Nanobody substitutions against flagellar protein FliT

The target is flagellar protein FliT from Pseudidiomarina.

Target sequence: MSYQALLEHSNKMLDSVRNGDWDTLIETEVEYVREVERLSYAESGVELSDEQKLQKMTLLHTIMDQDREIRERLIERRAKLEETLLSMQKKQQLEHSYRN

Starting nanobody, numbered sequentially along the chain: QVQLVESGGGLVQAGGSLRLSCTASGRTSSIAVVAWFRQAPGKEREFLATVFLSTGATYYMDSVKGRFTISRDKGKNTVYLQMDSLKPEDTAVYYCTALLRDDLDEYYWGQGTQVTVSS

Here is the predicted structure of the unmutated complex.
């Protein structure tokens, strides 16, 4: 059982967020969720060795840490988009007032 | 591309203490976790403790909890295992190992250091 693919998707999601590549983030998230579901099903009823338990713990710890940064950057992006939309609404209202 | 070297093993009387060191070289910035395992003659390798290098979080197996302490230096190139209240059943070869953030399927192992606890 390999955790490498899940880690690769999470790393790609993190890189995408850091570079502002939102299209890649969305596409990779779909693949990430699919992989999580596949591993969850594959692990049902399986007893892990000590080495496999450490690999899983390490994966989960890494992904949770990366997920926190991804969430923080998404919140920041949403706030920036809201600010931009409000600014555009004010500009549109002001232009409308001056013309009329 | 990571090499690990254990040191600090030796002979100690029951109730005594030892500190093991694990020094990493190579792609040390890519290490996600360092862990200690041990193997007694005729037994399977046993996980003992780990430290996650990004957060400093630690985890211990019940058999060593309260007696063993894992720690690291500032550079994260050396990880220690402080072993207190040693028992004859702690006699084993102790190994440090690492997993890298970019390849969790491959363990990097040291050559091991012998710890012998006499009664």
């Amino acid at each position: 059982m390999s955790y490498q693919a899940l880690l690769e998707h999470s790393n790609k999601m993190l890189d995408s967020v850091r570079n502002g590549d939102w299209d890649t983030l969305i596409e990779t998230e779909v693949e990430y969720v699919r992989e999580v579901e596949r591993l969850s099903y594959a692990e049902s009823g399986v007893e892990l060795s000590d080495e496999q338990k450490l690999q899983k713990m390490t994966l989960l710890h890494t992904i949770m840490d990366q997920d926190r940064e991804i969430r923080e950057r998404l919140i920041e992006r949403r706030a920036k988009l809201e600010e931009t939309l409000l600014s555009m609404q004010k500009k549109q209202q002001l232009e409308h007032s001056y013309r009329n | 591309q990571v090499q690990l070297v254990e040191s600090g093993g030796g002979l100690v009387q029951a109730g005594g203490s030892l500190r093991l060191s694990c020094t990493a070289s190579g792609r040390t910035s890519s290490i996600a976790v360092v862990a200690w395992f041990r193997q007694a003659p005729g037994k399977e390798r046993e996980f003992l403790a780990t430290v996650f290098l990004s957060t400093g979080a630690t985890y211990y197996m019940d058999s060593v909890k309260g007696r063993f302490t894992i720690s690291r230096d500032k550079g994260k190139n050396t990880v220690y295992l402080q072993m207190d209240s040693l028992k004859p059943e702690d006699t084993a070869v102790y190994y440090c190992t690492a997993l890298l953030r970019d390849d969790l399927d491959e363990y990097y192992w040291g050559q091991g250091t012998q710890v012998t606890v006499s009664s």

Every structure and binding outcome described here comes from computation rather than experiment.

Step 1. The binder's Val33, in CDR1, rests against target Thr58, while its Ser54, in CDR2, only grazes target His61 and Asp65. What follows from changing Val33 to Tyr and Ser54 to Gln? Result: Predicted binding is reduced, and the starting design remains the running best. No reliable pose emerges. Both side chains grow, so crowding is plausible, but neither can be singled out.

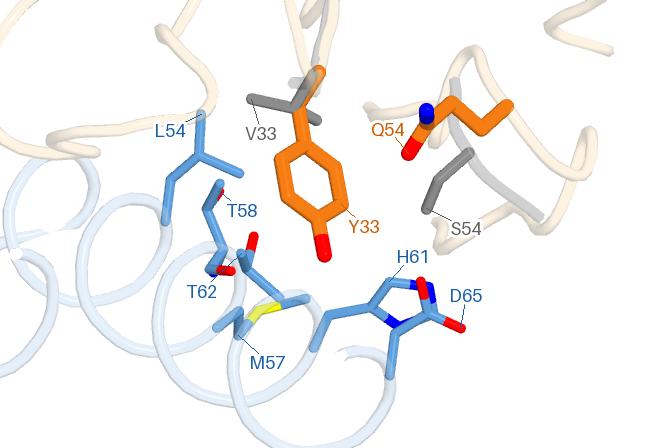
Val33 to Tyr and Ser54 to Gln, overlaid on the earlier pose near target Thr58, His61 and Asp65, with old side chains gray, new ones orange and target residues blue. Here and below, any dashes link polar atoms that lie close in one sampled model; the text goes by what most predictions agree on, which may be fewer bonds.

Step 2. In CDR2, Thr55 lies against target His61 and hydrogen-bonds to it. How does Thr55 to Asn fare? Result: Predicted binding is about unchanged, and Thr55 stays. Asn55 hardly reaches the histidine, and binder Phe47 and Asp105 lose contacts with target Leu54 and Ser2, respectively. A new hydrogen bond from binder Ser54 to target Asp65 may compensate.

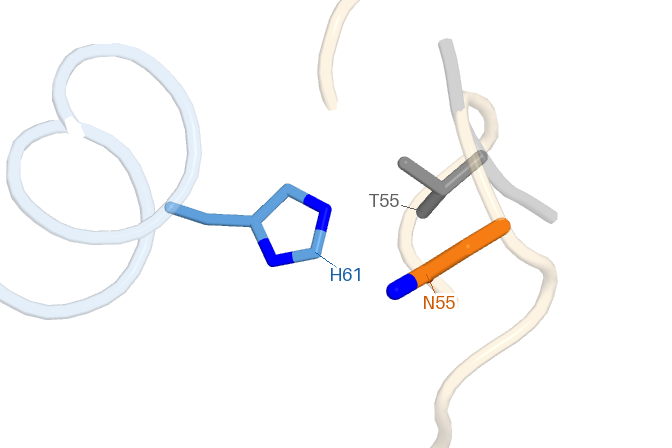
Thr55 to Asn beside target His61.

Step 3. CDR1 residues Val33 and Ala35 touch target Thr58 and Leu54, respectively. What happens with Val33 to Ile plus Ala35 to Tyr? Result: Computed binding goes down sharply, and both are discarded. The complex cannot be modelled with confidence. An aromatic ring may not fit where alanine's methyl group meets the target, though the isoleucine could also contribute.

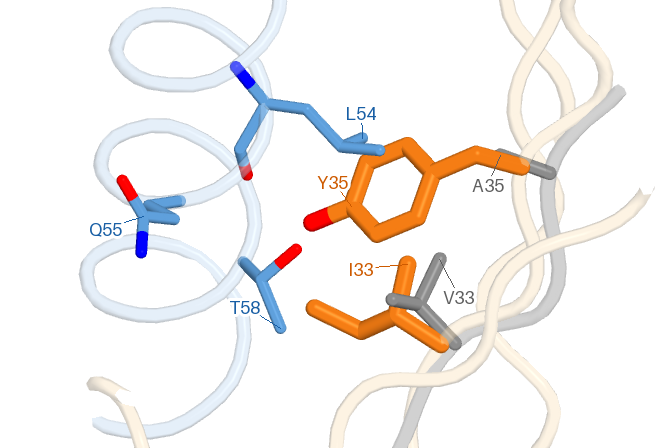
Val33 to Ile and Ala35 to Tyr, overlaid on the earlier pose near target Leu54, Gln55 and Thr58.

Step 4. Tyr59 in CDR2 contacts target Met57. Tyr107 in CDR3 lies against target Glu51, Leu54 and Gln55 and hydrogen-bonds to the glutamate's backbone. What do Tyr59 to Asn and Tyr107 to Lys do together? Result: Predicted binding is greatly reduced, so the running best stands. There is no dependable pose to inspect, but trading both rings for polar or charged groups probably sacrifices nonpolar packing.

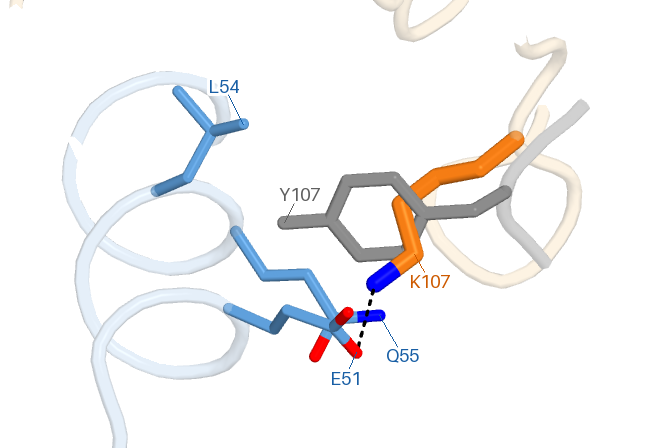
Tyr107 to Lys beside target Glu51, Leu54 and Gln55.

Step 5. Asp102 in CDR3 makes a backbone hydrogen bond to target Gln4. What is the effect of Asp102 to Asn? Result: Computed binding goes up, and Asn102 joins the running best. The backbone bond persists, so the contacts offer no explanation. Asparagine has nearly the same shape without the negative charge, which may suit this spot.

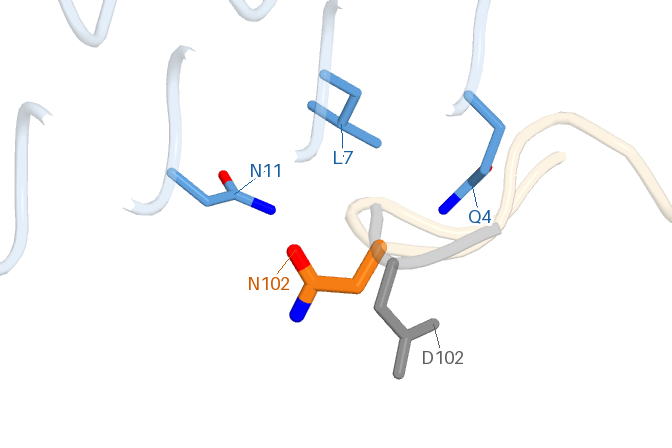
Asp102 to Asn near target Gln4, Leu7 and Asn11.

Step 6. Leu99 in CDR3 sits against target Leu54, Gln55 and Thr58. What comes of moving its branch point, with Leu99 to Ile? Result: Predicted binding is essentially unchanged, and leucine stays. Ile99 keeps only the contact with target Leu54. Meanwhile binder Leu104 reaches target Tyr3 and binder Asp105 hydrogen-bonds to target Gln55, perhaps balancing the loss.

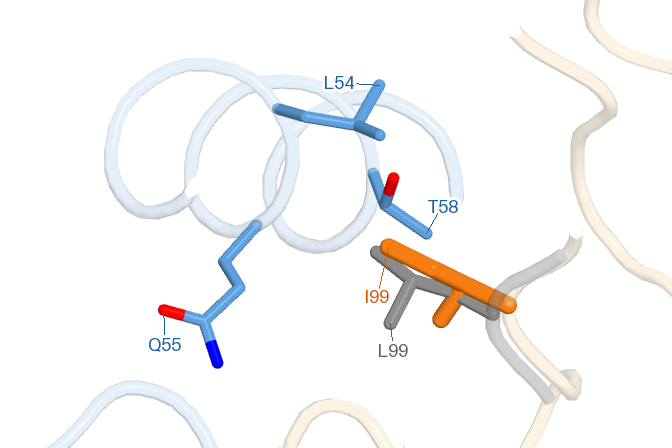
Leu99 to Ile beside target Leu54, Gln55 and Thr58.

Step 7. Ala35 in CDR1 touches target Leu54, while Asp103 in CDR3 skims target Gln4 and Leu7. How does Ala35 to Leu with Asp103 to Leu compare? Result: Computed binding goes down, and neither is kept. No trustworthy pose is found. As in step 3, a larger residue at binder position 35 may crowd the interface, but it is again not tested alone.

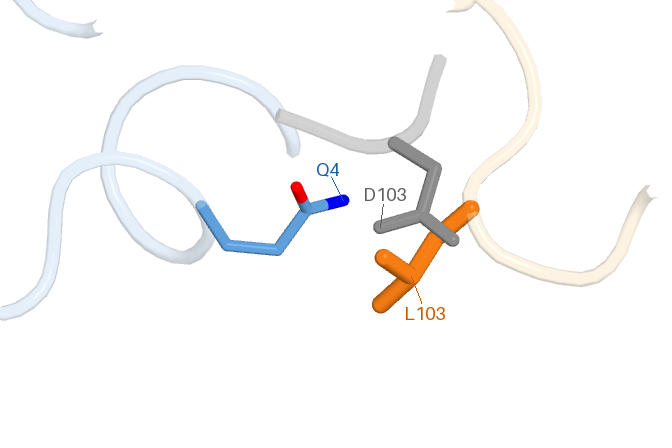
Asp103 to Leu, overlaid on the earlier pose near target Gln4.

Step 8. Leu104 in CDR3 nestles among target Leu7, Thr58 and Leu59, with backbone hydrogen bonds to target Gln4 and Gln55. What does Leu104 to Ile do? Result: Computed binding holds roughly level, so the running best stands. Ile104 keeps those contacts and adds target Tyr3, and binder Asp105 gains contacts with target Gln4 and Gln55. Binder Tyr107 loses target Leu54, possibly offsetting the gains.

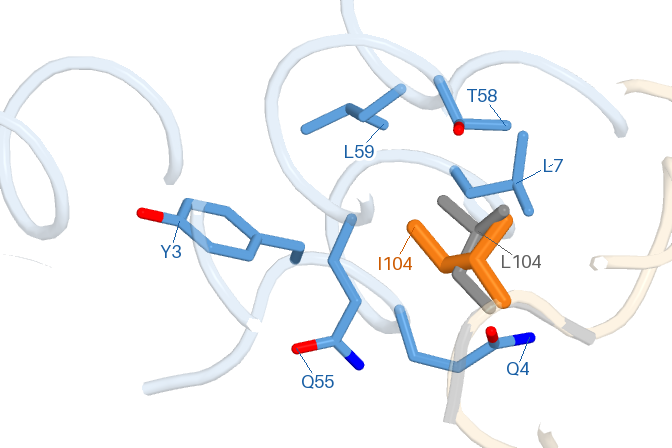
Leu104 to Ile among target Tyr3, Leu7, Thr58 and Leu59.

Step 9. Binder Asp103 has only glancing contact with target Gln4 and Leu7. What happens with Asp103 to Asn? Result: Predicted binding is improved, and Asn103 is carried forward. Its contacts are just as faint and do not account for the gain. Together with step 5, this suggests that less negative charge suits this stretch of CDR3.

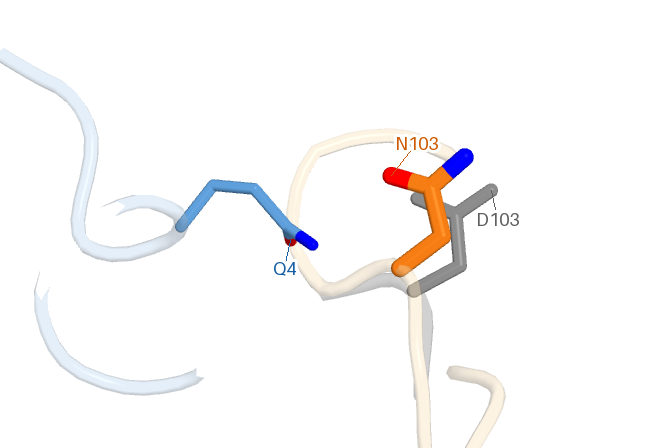
Asp103 to Asn near target Gln4.

Step 10. Arg101 in CDR3 just brushes target Leu7. How does Arg101 to Gly fare? Result: Computed binding goes down steeply, and arginine stays. The variant has no reliable pose, and so faint a contact hardly explains the drop. Glycine's flexibility may unsettle the loop that presents the neighboring residues to the target.

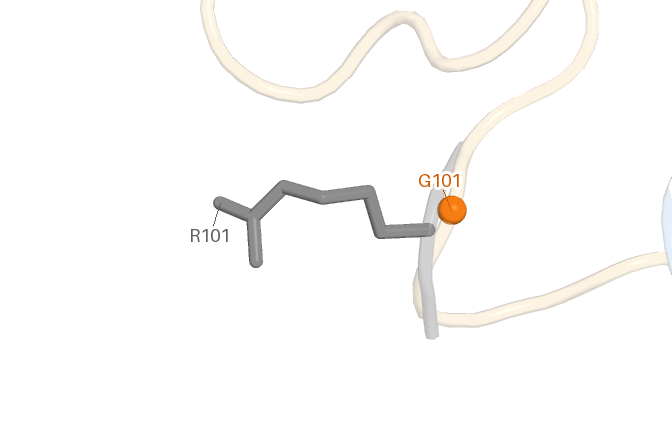
Arg101 to Gly, with no target residue close enough to be drawn.

Step 11. Binder Leu104 fits against target Leu7, Thr58 and Leu59. What is the effect of Leu104 to Tyr? Result: Predicted binding is reduced, and the substitution is dropped. Tyr104 retains the packing and backbone bonds and adds a hydrogen bond to target Thr62, while binder Tyr107 loses target Leu54. A bulky ring with a polar tip may suit this largely nonpolar patch less well, despite the extra bond.

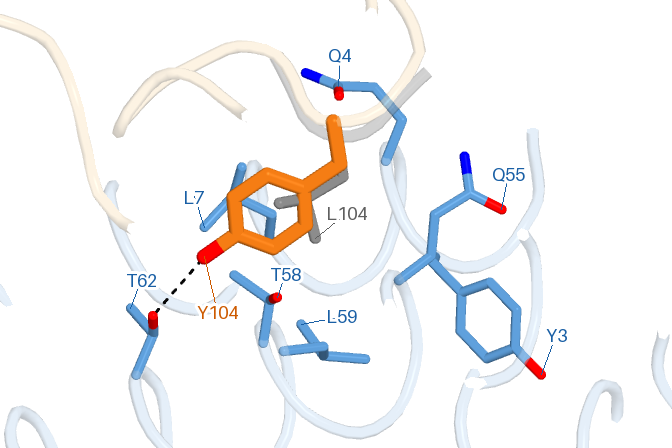
Leu104 to Tyr among target Leu7, Thr58, Leu59 and Thr62.

Step 12. Binder Tyr107 contacts target Glu51, Leu54 and Gln55 and hydrogen-bonds to the glutamate's backbone. What follows from Tyr107 to Ile? Result: Computed binding goes up, and Ile107 enters the running best. It touches only target Glu51 and Gln55, without the hydrogen bond, so the contacts leave the gain unexplained. A compact nonpolar side chain may settle more easily here, and the ring is evidently dispensable.

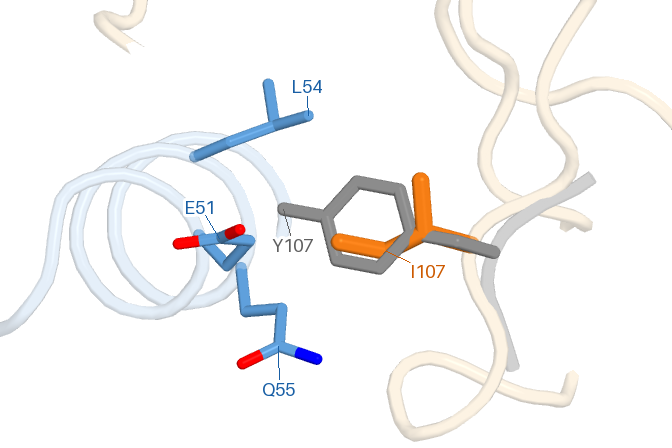
Tyr107 to Ile beside target Glu51, Leu54 and Gln55.

Step 13. Binder Tyr59 touches target Met57. Binder Asn102 now hydrogen-bonds to target Asn11, besides its backbone bond to target Gln4. What do Tyr59 to Ile and Asn102 to Asp do? Result: The pair reduces predicted binding and is set aside. Ile59 still meets the methionine, but Asp102 lacks the bond to target Asn11, and some packing shifts elsewhere. Reversing step 5 is a likely cost, though Ile59 may share responsibility.

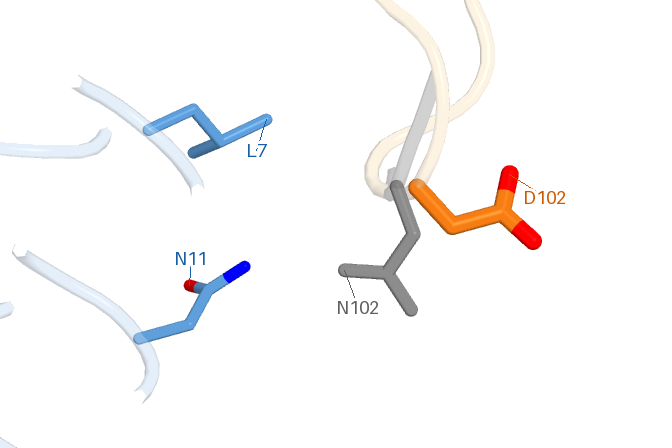
Asn102 to Asp near target Leu7 and Asn11.

Step 14. Binder Ala35 meets target Leu54, and binder Leu104 meets target Leu7, Thr58 and Leu59. How does Ala35 to Ser with Leu104 to Ala compare? Result: Predicted binding is greatly reduced, and neither is adopted. Ser35 keeps its contact. Ala104 touches target Tyr3 but loses leucine's packing partners and the backbone bond to target Gln55, while framework Phe37 and Phe47 also shed contacts. Emptying the nonpolar patch is the likeliest cause, although it is not isolated.

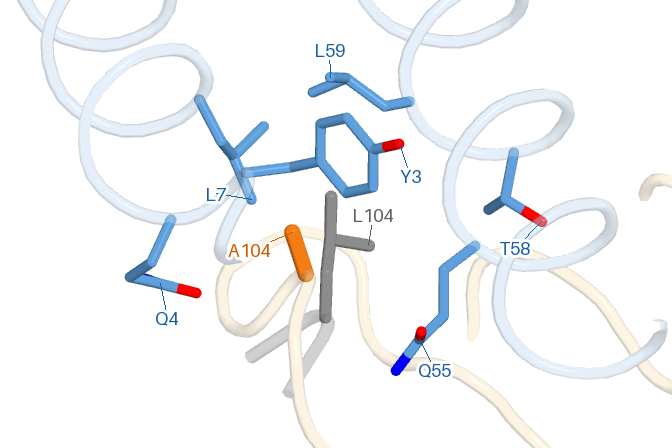
Leu104 to Ala among target Tyr3, Leu7, Thr58 and Leu59.

Step 15. Binder Arg101 lightly touches target Leu7, and binder Leu104 lies against target Leu7, Thr58 and Leu59. What happens with Arg101 to Val and Leu104 to Met? Result: Computed binding goes down, leaving the running best as it is. Val101 remains peripheral, and Met104 keeps the backbone bonds but misses target Leu59. Either poorer packing or the loss of arginine's possible support for the loop could be responsible.

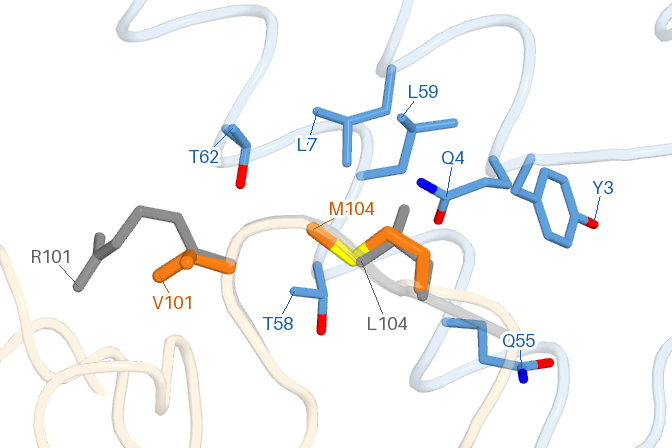
Arg101 to Val and Leu104 to Met, with target Leu7, Thr58 and Leu59.

Step 16. Asp105 in CDR3 hydrogen-bonds to target Ser2, a loop residue just ahead of a helix. What does Asp105 to Gly do? Result: Predicted binding is reduced, so aspartate stays. Gly105 loses the bond and only grazes target Gln4 and Gln55. The missing bond or added flexibility could explain this.

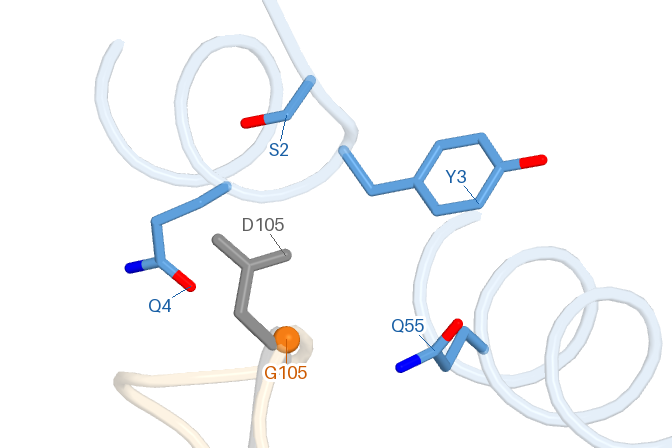
Asp105 to Gly near target Ser2, Gln4 and Gln55.

Step 17. With binder Asp105 still bonded to target Ser2, how does Asp105 to Ser fare? Result: Computed binding again goes down, and Asp105 is retained. Ser105 also lacks the bond and merely skims target Gln4 and Gln55. Since serine is less flexible than glycine, the shared problem is probably the loss of aspartate's reach or charge.

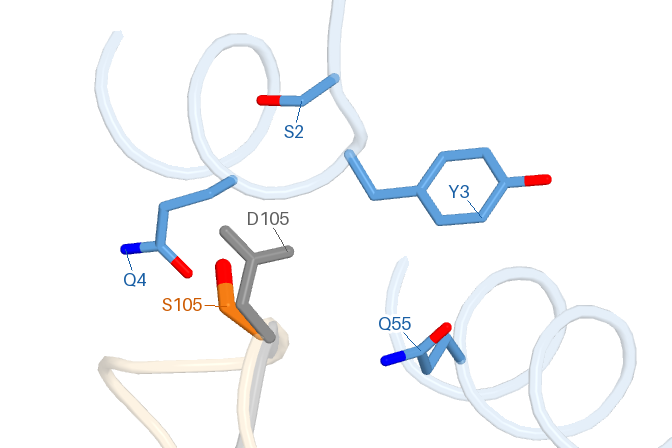
Asp105 to Ser near target Ser2, Gln4 and Gln55.

Step 18. Binder Leu99 contacts target Leu54, Gln55 and Thr58, and binder Leu104 contacts target Leu7, Thr58 and Leu59. What comes of combining Leu99 to Ile and Leu104 to Ile? Result: Predicted binding is improved, and both join the running best. Each keeps leucine's contacts, Ile104 adds packing with target Tyr3, Gln4 and Gln55, and binder Asp105 gains a backbone bond to target Gln55. Each was roughly neutral alone, so they may cooperate, although binder Asn103 and Ile107 have arrived since and could also matter.

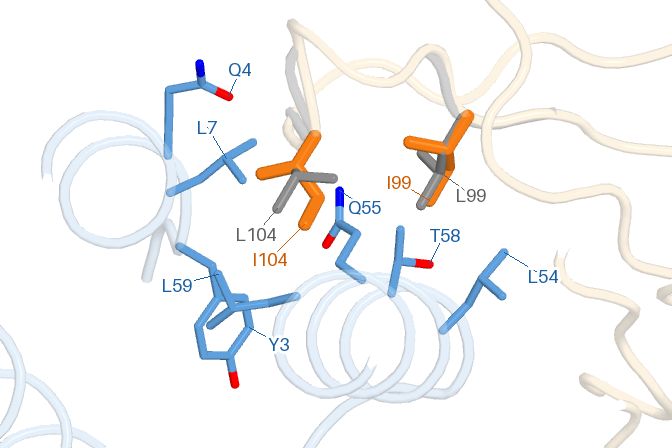
Leu99 to Ile and Leu104 to Ile among target Tyr3, Gln4, Leu7, Leu54, Gln55, Thr58 and Leu59.

Step 19. Ala32 in CDR1 has no consistent contact with the target. What is the effect of Ala32 to Leu? Result: Predicted binding is about unchanged, and alanine stays. Leu32 reaches target Thr58, and binder Asp105 and Trp109 gain contacts, but binder Ile104 loses its backbone bond to target Gln55. These changes may cancel.

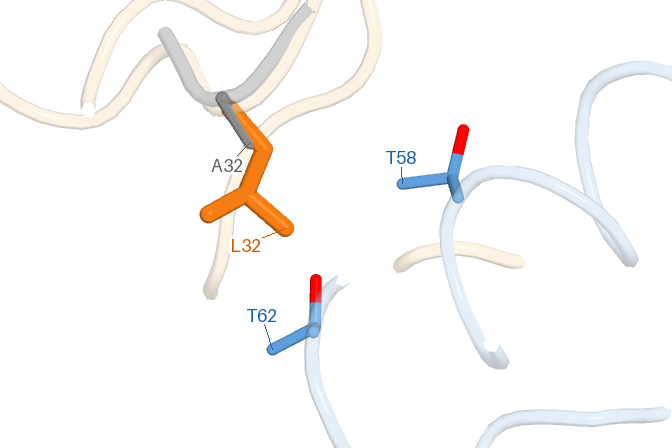
Ala32 to Leu near target Thr58 and Thr62.

The overall best is the design from step 18, carrying Leu99 to Ile, Asp102 to Asn, Asp103 to Asn, Leu104 to Ile and Tyr107 to Ile. Its predicted binding is greatly improved over the start, and its interface is modelled with confidence.

Final sequence: QVQLVESGGGLVQAGGSLRLSCTASGRTSSIAVVAWFRQAPGKEREFLATVFLSTGATYYMDSVKGRFTISRDKGKNTVYLQMDSLKPEDTAVYYCTAILRNNIDEIYWGQGTQVTVSS

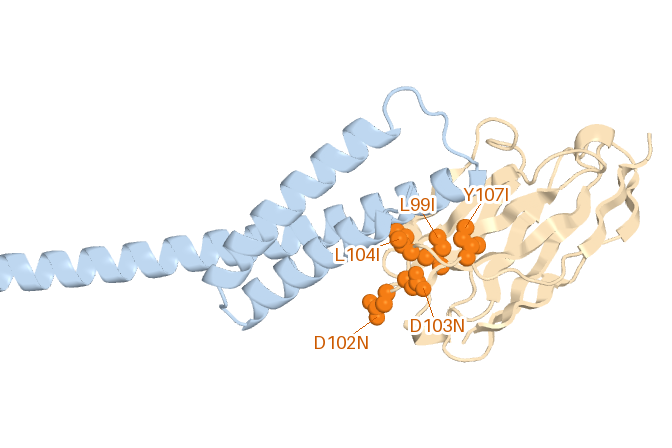
The whole final complex, with the target pale blue, the binder pale orange and side chains that differ from the start as orange spheres.

The predictions favor a binder that covers the target's helical face from Asp50 to His61 with mostly nonpolar side chains. Binder Ala35, Phe37, Phe47 and Thr50 surround target Leu54, and binder Phe47, Phe52 and Tyr59 meet target Met57. Binder Val33 touches target Thr58, while binder Thr55 hydrogen-bonds to target His61.

In CDR3, they favor branched aliphatic residues at 99, 104 and 107, with Ile104 bridging that face and target Tyr3, Gln4 and Leu7. Neutral asparagine is preferred to aspartate at binder positions 102 and 103, whereas Asp105 is worth keeping for its bond to target Ser2.

The predictions disfavor glycine at binder position 101, tyrosine at 104, and glycine or serine at 105. Paired substitutions also caution, less certainly, against bulk at 33 and 35, alanine or methionine at 104, and Asn59 combined with Lys107.